Recognition of a Bacteroidota polysaccharide deacetylase by a helical minibinder

A tryptophan set in a loop is the landmark of this site, which lies on a Bacteroidota peptidoglycan/xylan/chitin deacetylase of the PgdA/CDA1 family. Other aromatic rings and several charged side chains share the surface, and a 77-residue minibinder meets it chiefly with its second and third helices.

Target sequence: MHDAYGGIIRGDTAQRKVALVFTADEYGEGASFILDALHERGVKGGFFLTGNYLRDTANGVAIRRMVNDGHYVGPHSDRHLLYCDWQKRDSLLVSKADFMTDLAANYRELTKWGVNKPDARFFIPPYEWYNRQVVAWSTEQGVQLVNFTPGLRTAADYTYPEMGDRYMDSAALYEQVLAYEARTPNGLNGFIILVHLGTDVRRKDKFYHKLPGLIKELTGKGYVFERIDKLIQ

Starting binder: MSKFERLLEEYKEKLRKKIEEKGSKNVEEAVYDLAEEFVSELGKGLPDEETKALIDEIIYEFTELAEEVLRELEERK

Every structure and binding outcome here is a computer model's prediction, not a measurement. Each candidate carries one substitution in the binder and is compared with the incumbent, the best design up to that point.

1. Lys52His is predicted to be strongly deleterious, and the starting design remains the incumbent. Lys52, in the third helix, lies against the target's Trp86, Tyr127 and Tyr158, donates a hydrogen bond to the Tyr127 backbone and forms a salt bridge with Glu128. Histidine, shorter and mostly uncharged, keeps only Trp86 and Tyr158. Elsewhere the binder's Glu49 and Leu54 lose contacts, and its Arg71 comes near the target's like-charged Arg183, so the cost may extend beyond the substituted position.

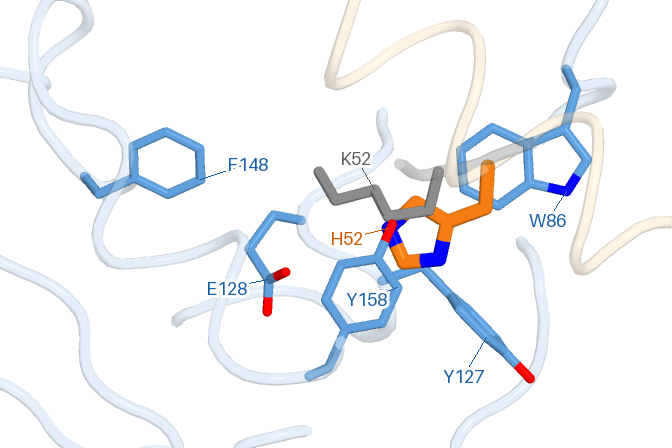
Lys52His, with the old side chain in gray, the new one in orange, and target residues including Trp86, Tyr127, Glu128 and Tyr158 in blue. Each close-up shows one of several predicted models, with close polar atoms joined by dashes; the text counts only contacts that most of the models share.

2. Phe4Tyr is expected to hurt and is set aside. Phe4, in the first helix, rests against the target's Arg166, whereas tyrosine only grazes it. The backbone hydrogen bond from the binder's Glu49 to the target's Tyr158 also disappears. The added hydroxyl may be hard to accommodate without shifting the ring away from the arginine.

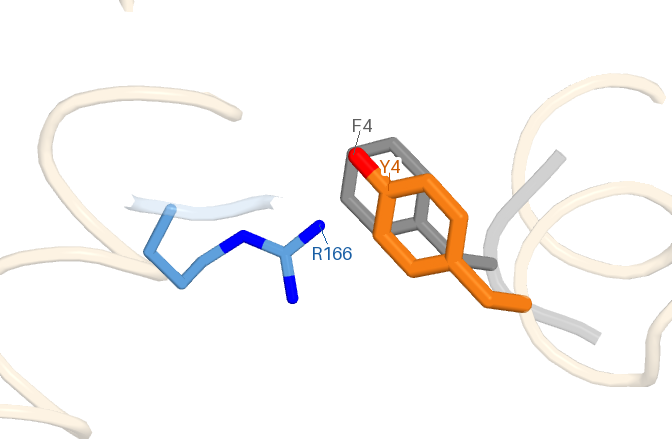
Phe4Tyr beside the target's Arg166.

3. Thr51Leu is computed to be favorable, and this candidate becomes the incumbent. Threonine, in the third helix, touches the target's Trp86; leucine keeps that contact and extends to Gln87. A longer aliphatic side chain plausibly covers the indole better, and leucine also suits a helix better than threonine does. The gain comes even though the binder's Asp48 gives up its hydrogen bond to Trp86.

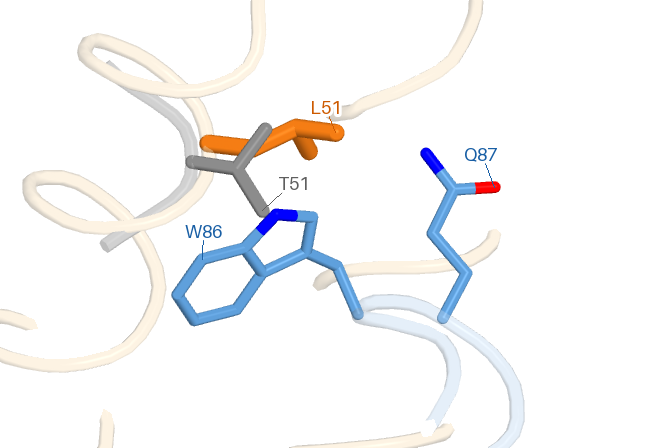
Thr51Leu with the target's Trp86 and Gln87.

4. Lys52His, now in the Leu51 background, is predicted to be neutral, so lysine stays. The salt bridge to the target's Glu128 is again lost, but this time histidine remains against Tyr127 as well as Trp86 and Tyr158. The binder's Glu49, Asp56 and Glu57 also add contacts with the target's Tyr160, Tyr158 and Arg166, respectively. These differences may offset the missing charge, and they show that one substitution can fare very differently in closely related designs.

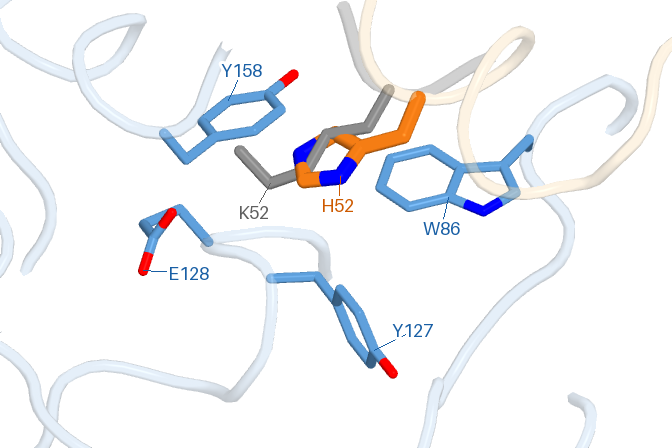
Lys52His in the Leu51 background, with the target's Trp86, Tyr127, Glu128 and Tyr158.

5. Glu64Val is expected to help and is carried forward. Glu64, farther along the third helix, forms a salt bridge with the target's Arg183, which valine only brushes. The binder's Ile59 meanwhile comes into contact with the target's Trp129. An exposed ion pair is often worth little because water solvates both partners well, and the added nonpolar contact may outweigh it, though the local contacts alone do not explain the improvement.

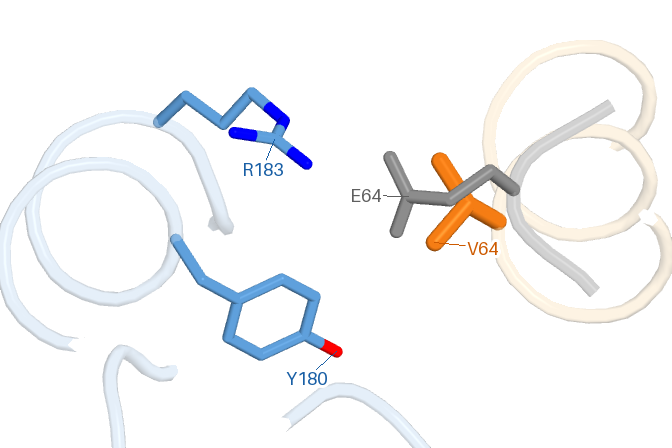
Glu64Val near the target's Tyr180 and Arg183.

6. Ile55Ala makes no appreciable difference to predicted binding, and the incumbent stands. Ile55, in the third helix, spans the target's Trp86 and Trp129, while alanine reaches only Trp129. The binder's Lys52 loses its hydrogen bond to the Tyr127 backbone, but its Asp48 regains the bond to Trp86 and its Glu36 settles against the target's Lys88. Losses and gains appear to balance.

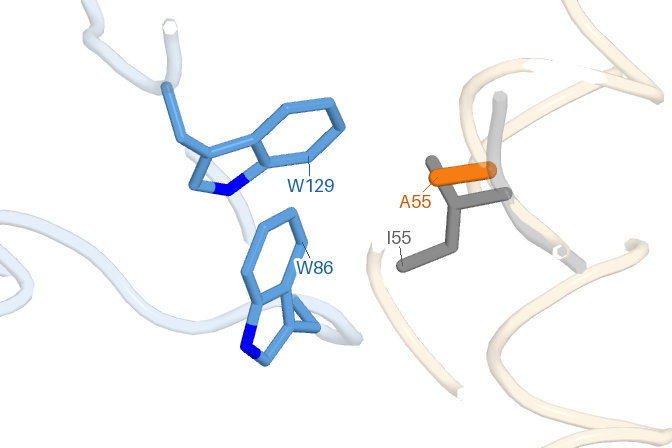
Ile55Ala with the target's Trp86 and Trp129.

7. Asp56Gln is computed to be neutral and is not adopted. Asp56, in the third helix, makes only glancing contact with the target's Arg153 and Tyr158; the longer glutamine reaches Phe148. The binder's Asp48 recovers its hydrogen bond to Trp86, while Lys52 loses its bond to the Tyr127 backbone and Ile59 leaves Trp129. The candidate seems to exchange contacts for others of similar value.

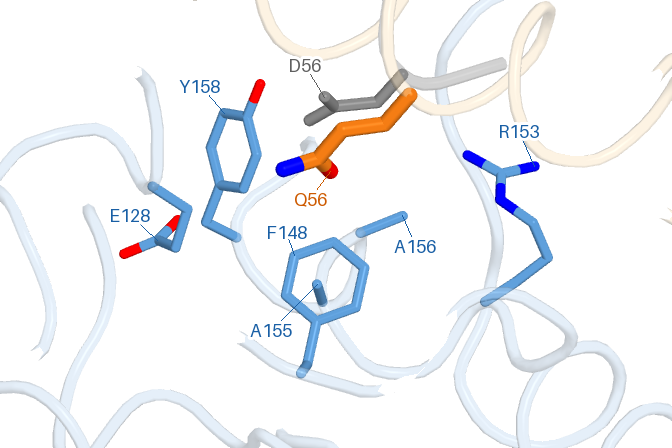
Asp56Gln among target residues including Phe148, Arg153 and Tyr158.

8. Glu57Asp is predicted to be deleterious, and glutamate is retained. Glu57, in the third helix, pairs with the target's Arg166. Aspartate keeps that salt bridge, lies against the same arginine and also pairs with Arg153, while the binder's Asp56 gains a hydrogen bond to Tyr158. These richer contacts do not account for the decline. Aspartate's shorter reach or lower helix propensity may be responsible.

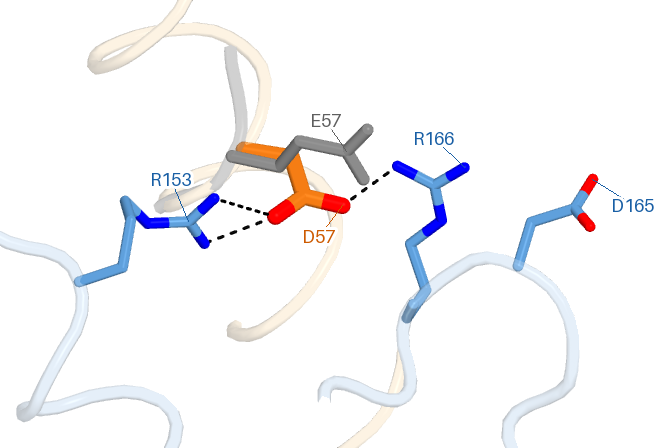
Glu57Asp with the target's Arg153, Asp165 and Arg166.

9. Ile55Leu is computed to be unfavorable, leaving the incumbent in place. Leucine touches the target's Trp86 and Trp129 just as isoleucine does. The binder's Lys52 loses its hydrogen bond to the Tyr127 backbone, and its Glu28 approaches the target's like-charged Asp3. Since the same bond is lost without penalty in Ile55Ala, the likelier causes are that repulsion or an awkward fit of leucine's branched end against the indoles.

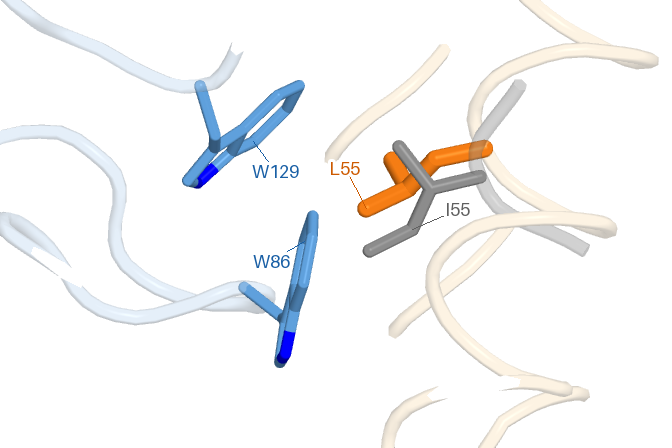
Ile55Leu with the target's Trp86 and Trp129.

10. Glu57Trp is expected to hurt badly and is discarded. The indole lies against the target's Arg166 but cannot replace the salt bridge. The binder's Phe4 loses contact with that arginine and Ile59 with Trp129, and new hydrogen bonds from its Asp48 and Asp56 do not compensate. Taken with Glu57Asp, the result suggests that this position needs both a negative charge and the dimensions of glutamate.

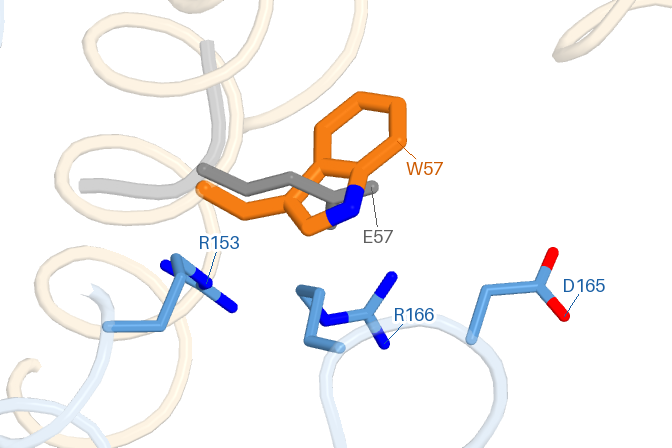
Glu57Trp with the target's Arg153, Asp165 and Arg166.

11. For Lys52Ser the predicted effect is strongly deleterious, so lysine again stays. Serine touches the target's Trp86 and hydrogen-bonds to Tyr158, but forfeits all contact with Tyr127 and the salt bridge to Glu128. The binder's Ile59 also leaves Trp129, although Ser40 and Asp48 gain hydrogen bonds. Both costly candidates at position 52 lose Tyr127, whereas the neutral one keeps it, so reaching this ring may matter more than charge alone.

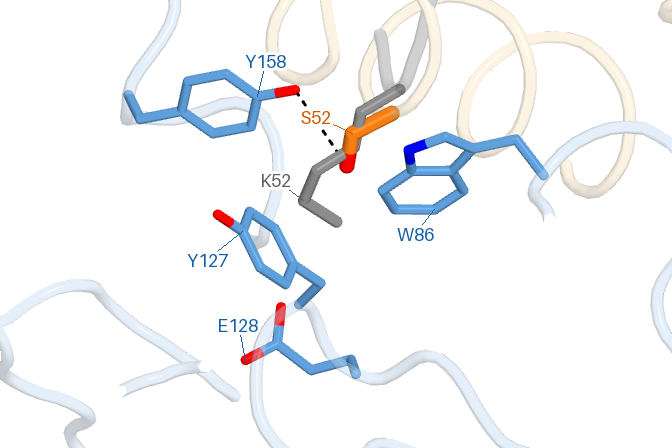
Lys52Ser with the target's Trp86, Tyr127, Glu128 and Tyr158.

12. Tyr60Asn is predicted to be beneficial and yields a new incumbent. Tyr60, in the third helix, contacts the target's Gly151, Arg153 and Gln176, with a hydrogen bond to the last. Asparagine gives up Gln176, keeps the other neighbors and hydrogen-bonds to the Gly151 backbone. The binder's Thr63 now meets the target's Pro150, and Val64 meets Tyr180. Removing the bulky ring probably lets this stretch of helix sit closer to the surface.

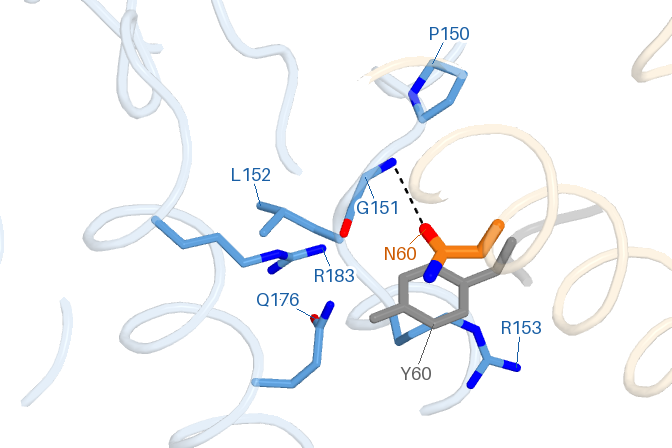
Tyr60Asn among target residues including Pro150, Gly151, Arg153 and Gln176.

13. Leu51Tyr is computed to be highly unfavorable, and leucine is kept. In the incumbent, Leu51 rests against the target's Trp86. With tyrosine the model cannot place the binder reliably, so no new contacts can be described. A large, rigid ring may not fit a space that accepts threonine and leucine, but this remains conjecture.

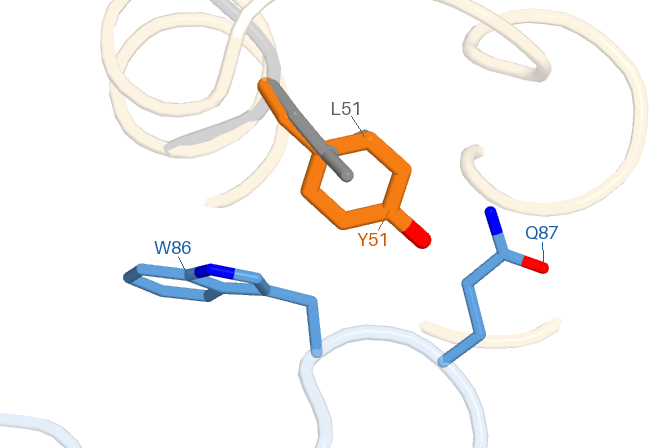
Leu51Tyr at the position facing the target's Trp86 and Gln87.

14. Asp56Gln, repeated in the Asn60 background, is again predicted to be neutral and is not carried forward. Aspartate only skims the target's Phe148 and Arg153, while glutamine makes fuller contact with Phe148. The binder's Glu67, however, no longer lies against the target's Tyr180. In neither background does reaching Phe148 bring a net advantage.

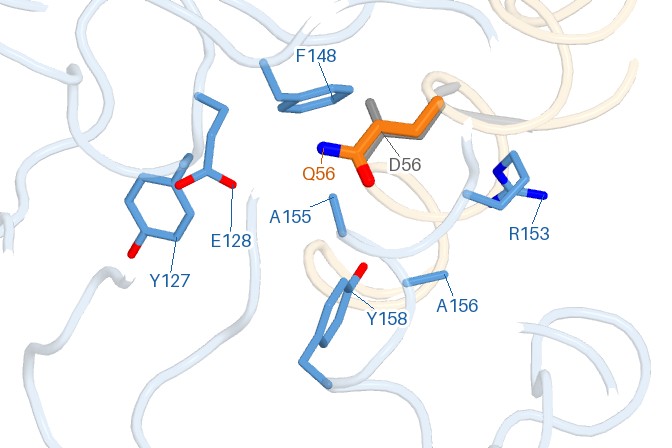
Asp56Gln in the Asn60 background, with target residues including Phe148, Arg153 and Tyr158.

15. Ala53Val is expected to hurt, and the incumbent is unchanged. Ala53, in the third helix, sits against the target's Arg166 and hydrogen-bonds through its backbone to Tyr158. Valine touches Tyr158, Thr159 and Arg166, and the binder's Asp48 gains contact with Trp86, but the hydrogen bond is gone. The branched side chain probably holds the helix too far from Tyr158 for that bond to form.

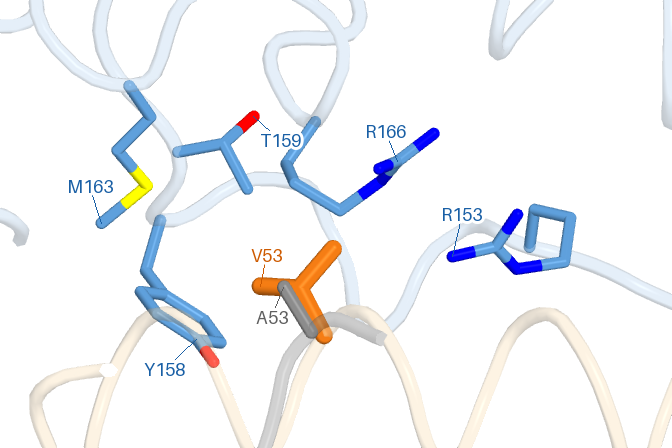
Ala53Val with target residues including Tyr158, Thr159 and Arg166.

16. Glu36Trp is predicted to be severely deleterious and is dropped. Glu36, in the second helix, hydrogen-bonds to the backbone of the target's Arg89. Tryptophan instead spreads over Trp86, Gln87 and Lys88, losing that bond, and the backbone hydrogen bond between the binder's Gly43 and the target's Gln87 goes too. Added bulk appears to be a poor substitute for polar contacts with this loop.

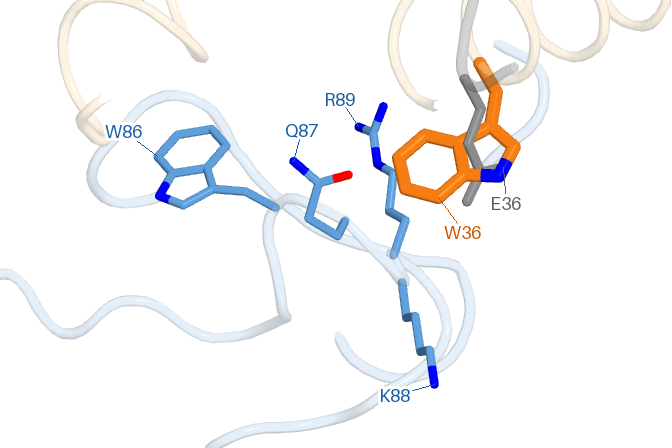
Glu36Trp beside the target's Trp86, Gln87, Lys88 and Arg89.

The best design overall is the last incumbent, Thr51Leu + Tyr60Asn + Glu64Val. It is predicted to bind far better than the starting design, and its interface is modelled with confidence.

Final binder: MSKFERLLEEYKEKLRKKIEEKGSKNVEEAVYDLAEEFVSELGKGLPDEELKALIDEIINEFTVLAEEVLRELEERK

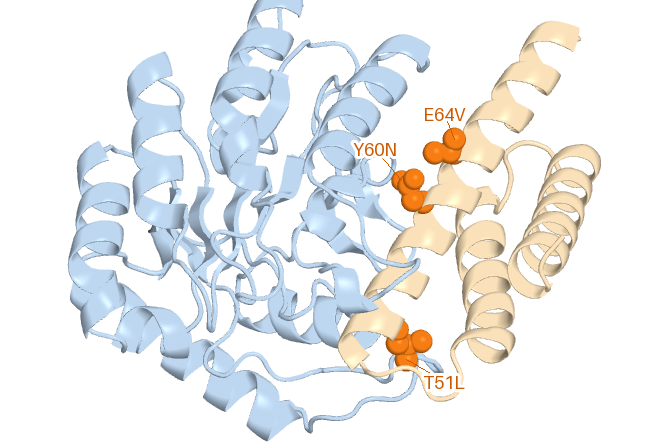
The final complex, with the target in pale blue, the binder in pale orange and the side chains that differ from the start as orange spheres.

Against this target, the predictions favor a third helix fitted closely to the aromatic residues. Binder position 51 prefers a medium aliphatic side chain, leucine, against Trp86. Position 52 is best left as lysine, long enough to reach Tyr127 and charged to pair with Glu128. Position 53 favors a small alanine that leaves its backbone free to bond to Tyr158, and position 57 a glutamate facing Arg166. Position 55, beside Trp86 and Trp129, accepts isoleucine or alanine, and position 56 either aspartate or glutamine.

Farther along, the predictions favor compact side chains: asparagine at 60 for the target's Gly151 backbone, and valine at 64 near Tyr180, with the binder's Glu68 pairing with Arg183 in the final model. Outside this helix, they favor keeping Phe4 and the hydrogen bond from Glu36 to the target's Arg89 backbone.

They disfavor large aromatics at 36, 51 and 57, tyrosine at 4, valine at 53, leucine at 55, aspartate at 57, and residues at 52 that lose touch with Tyr127. On this surface, additional contacts are no guarantee of better predicted binding, especially when they displace a backbone hydrogen bond.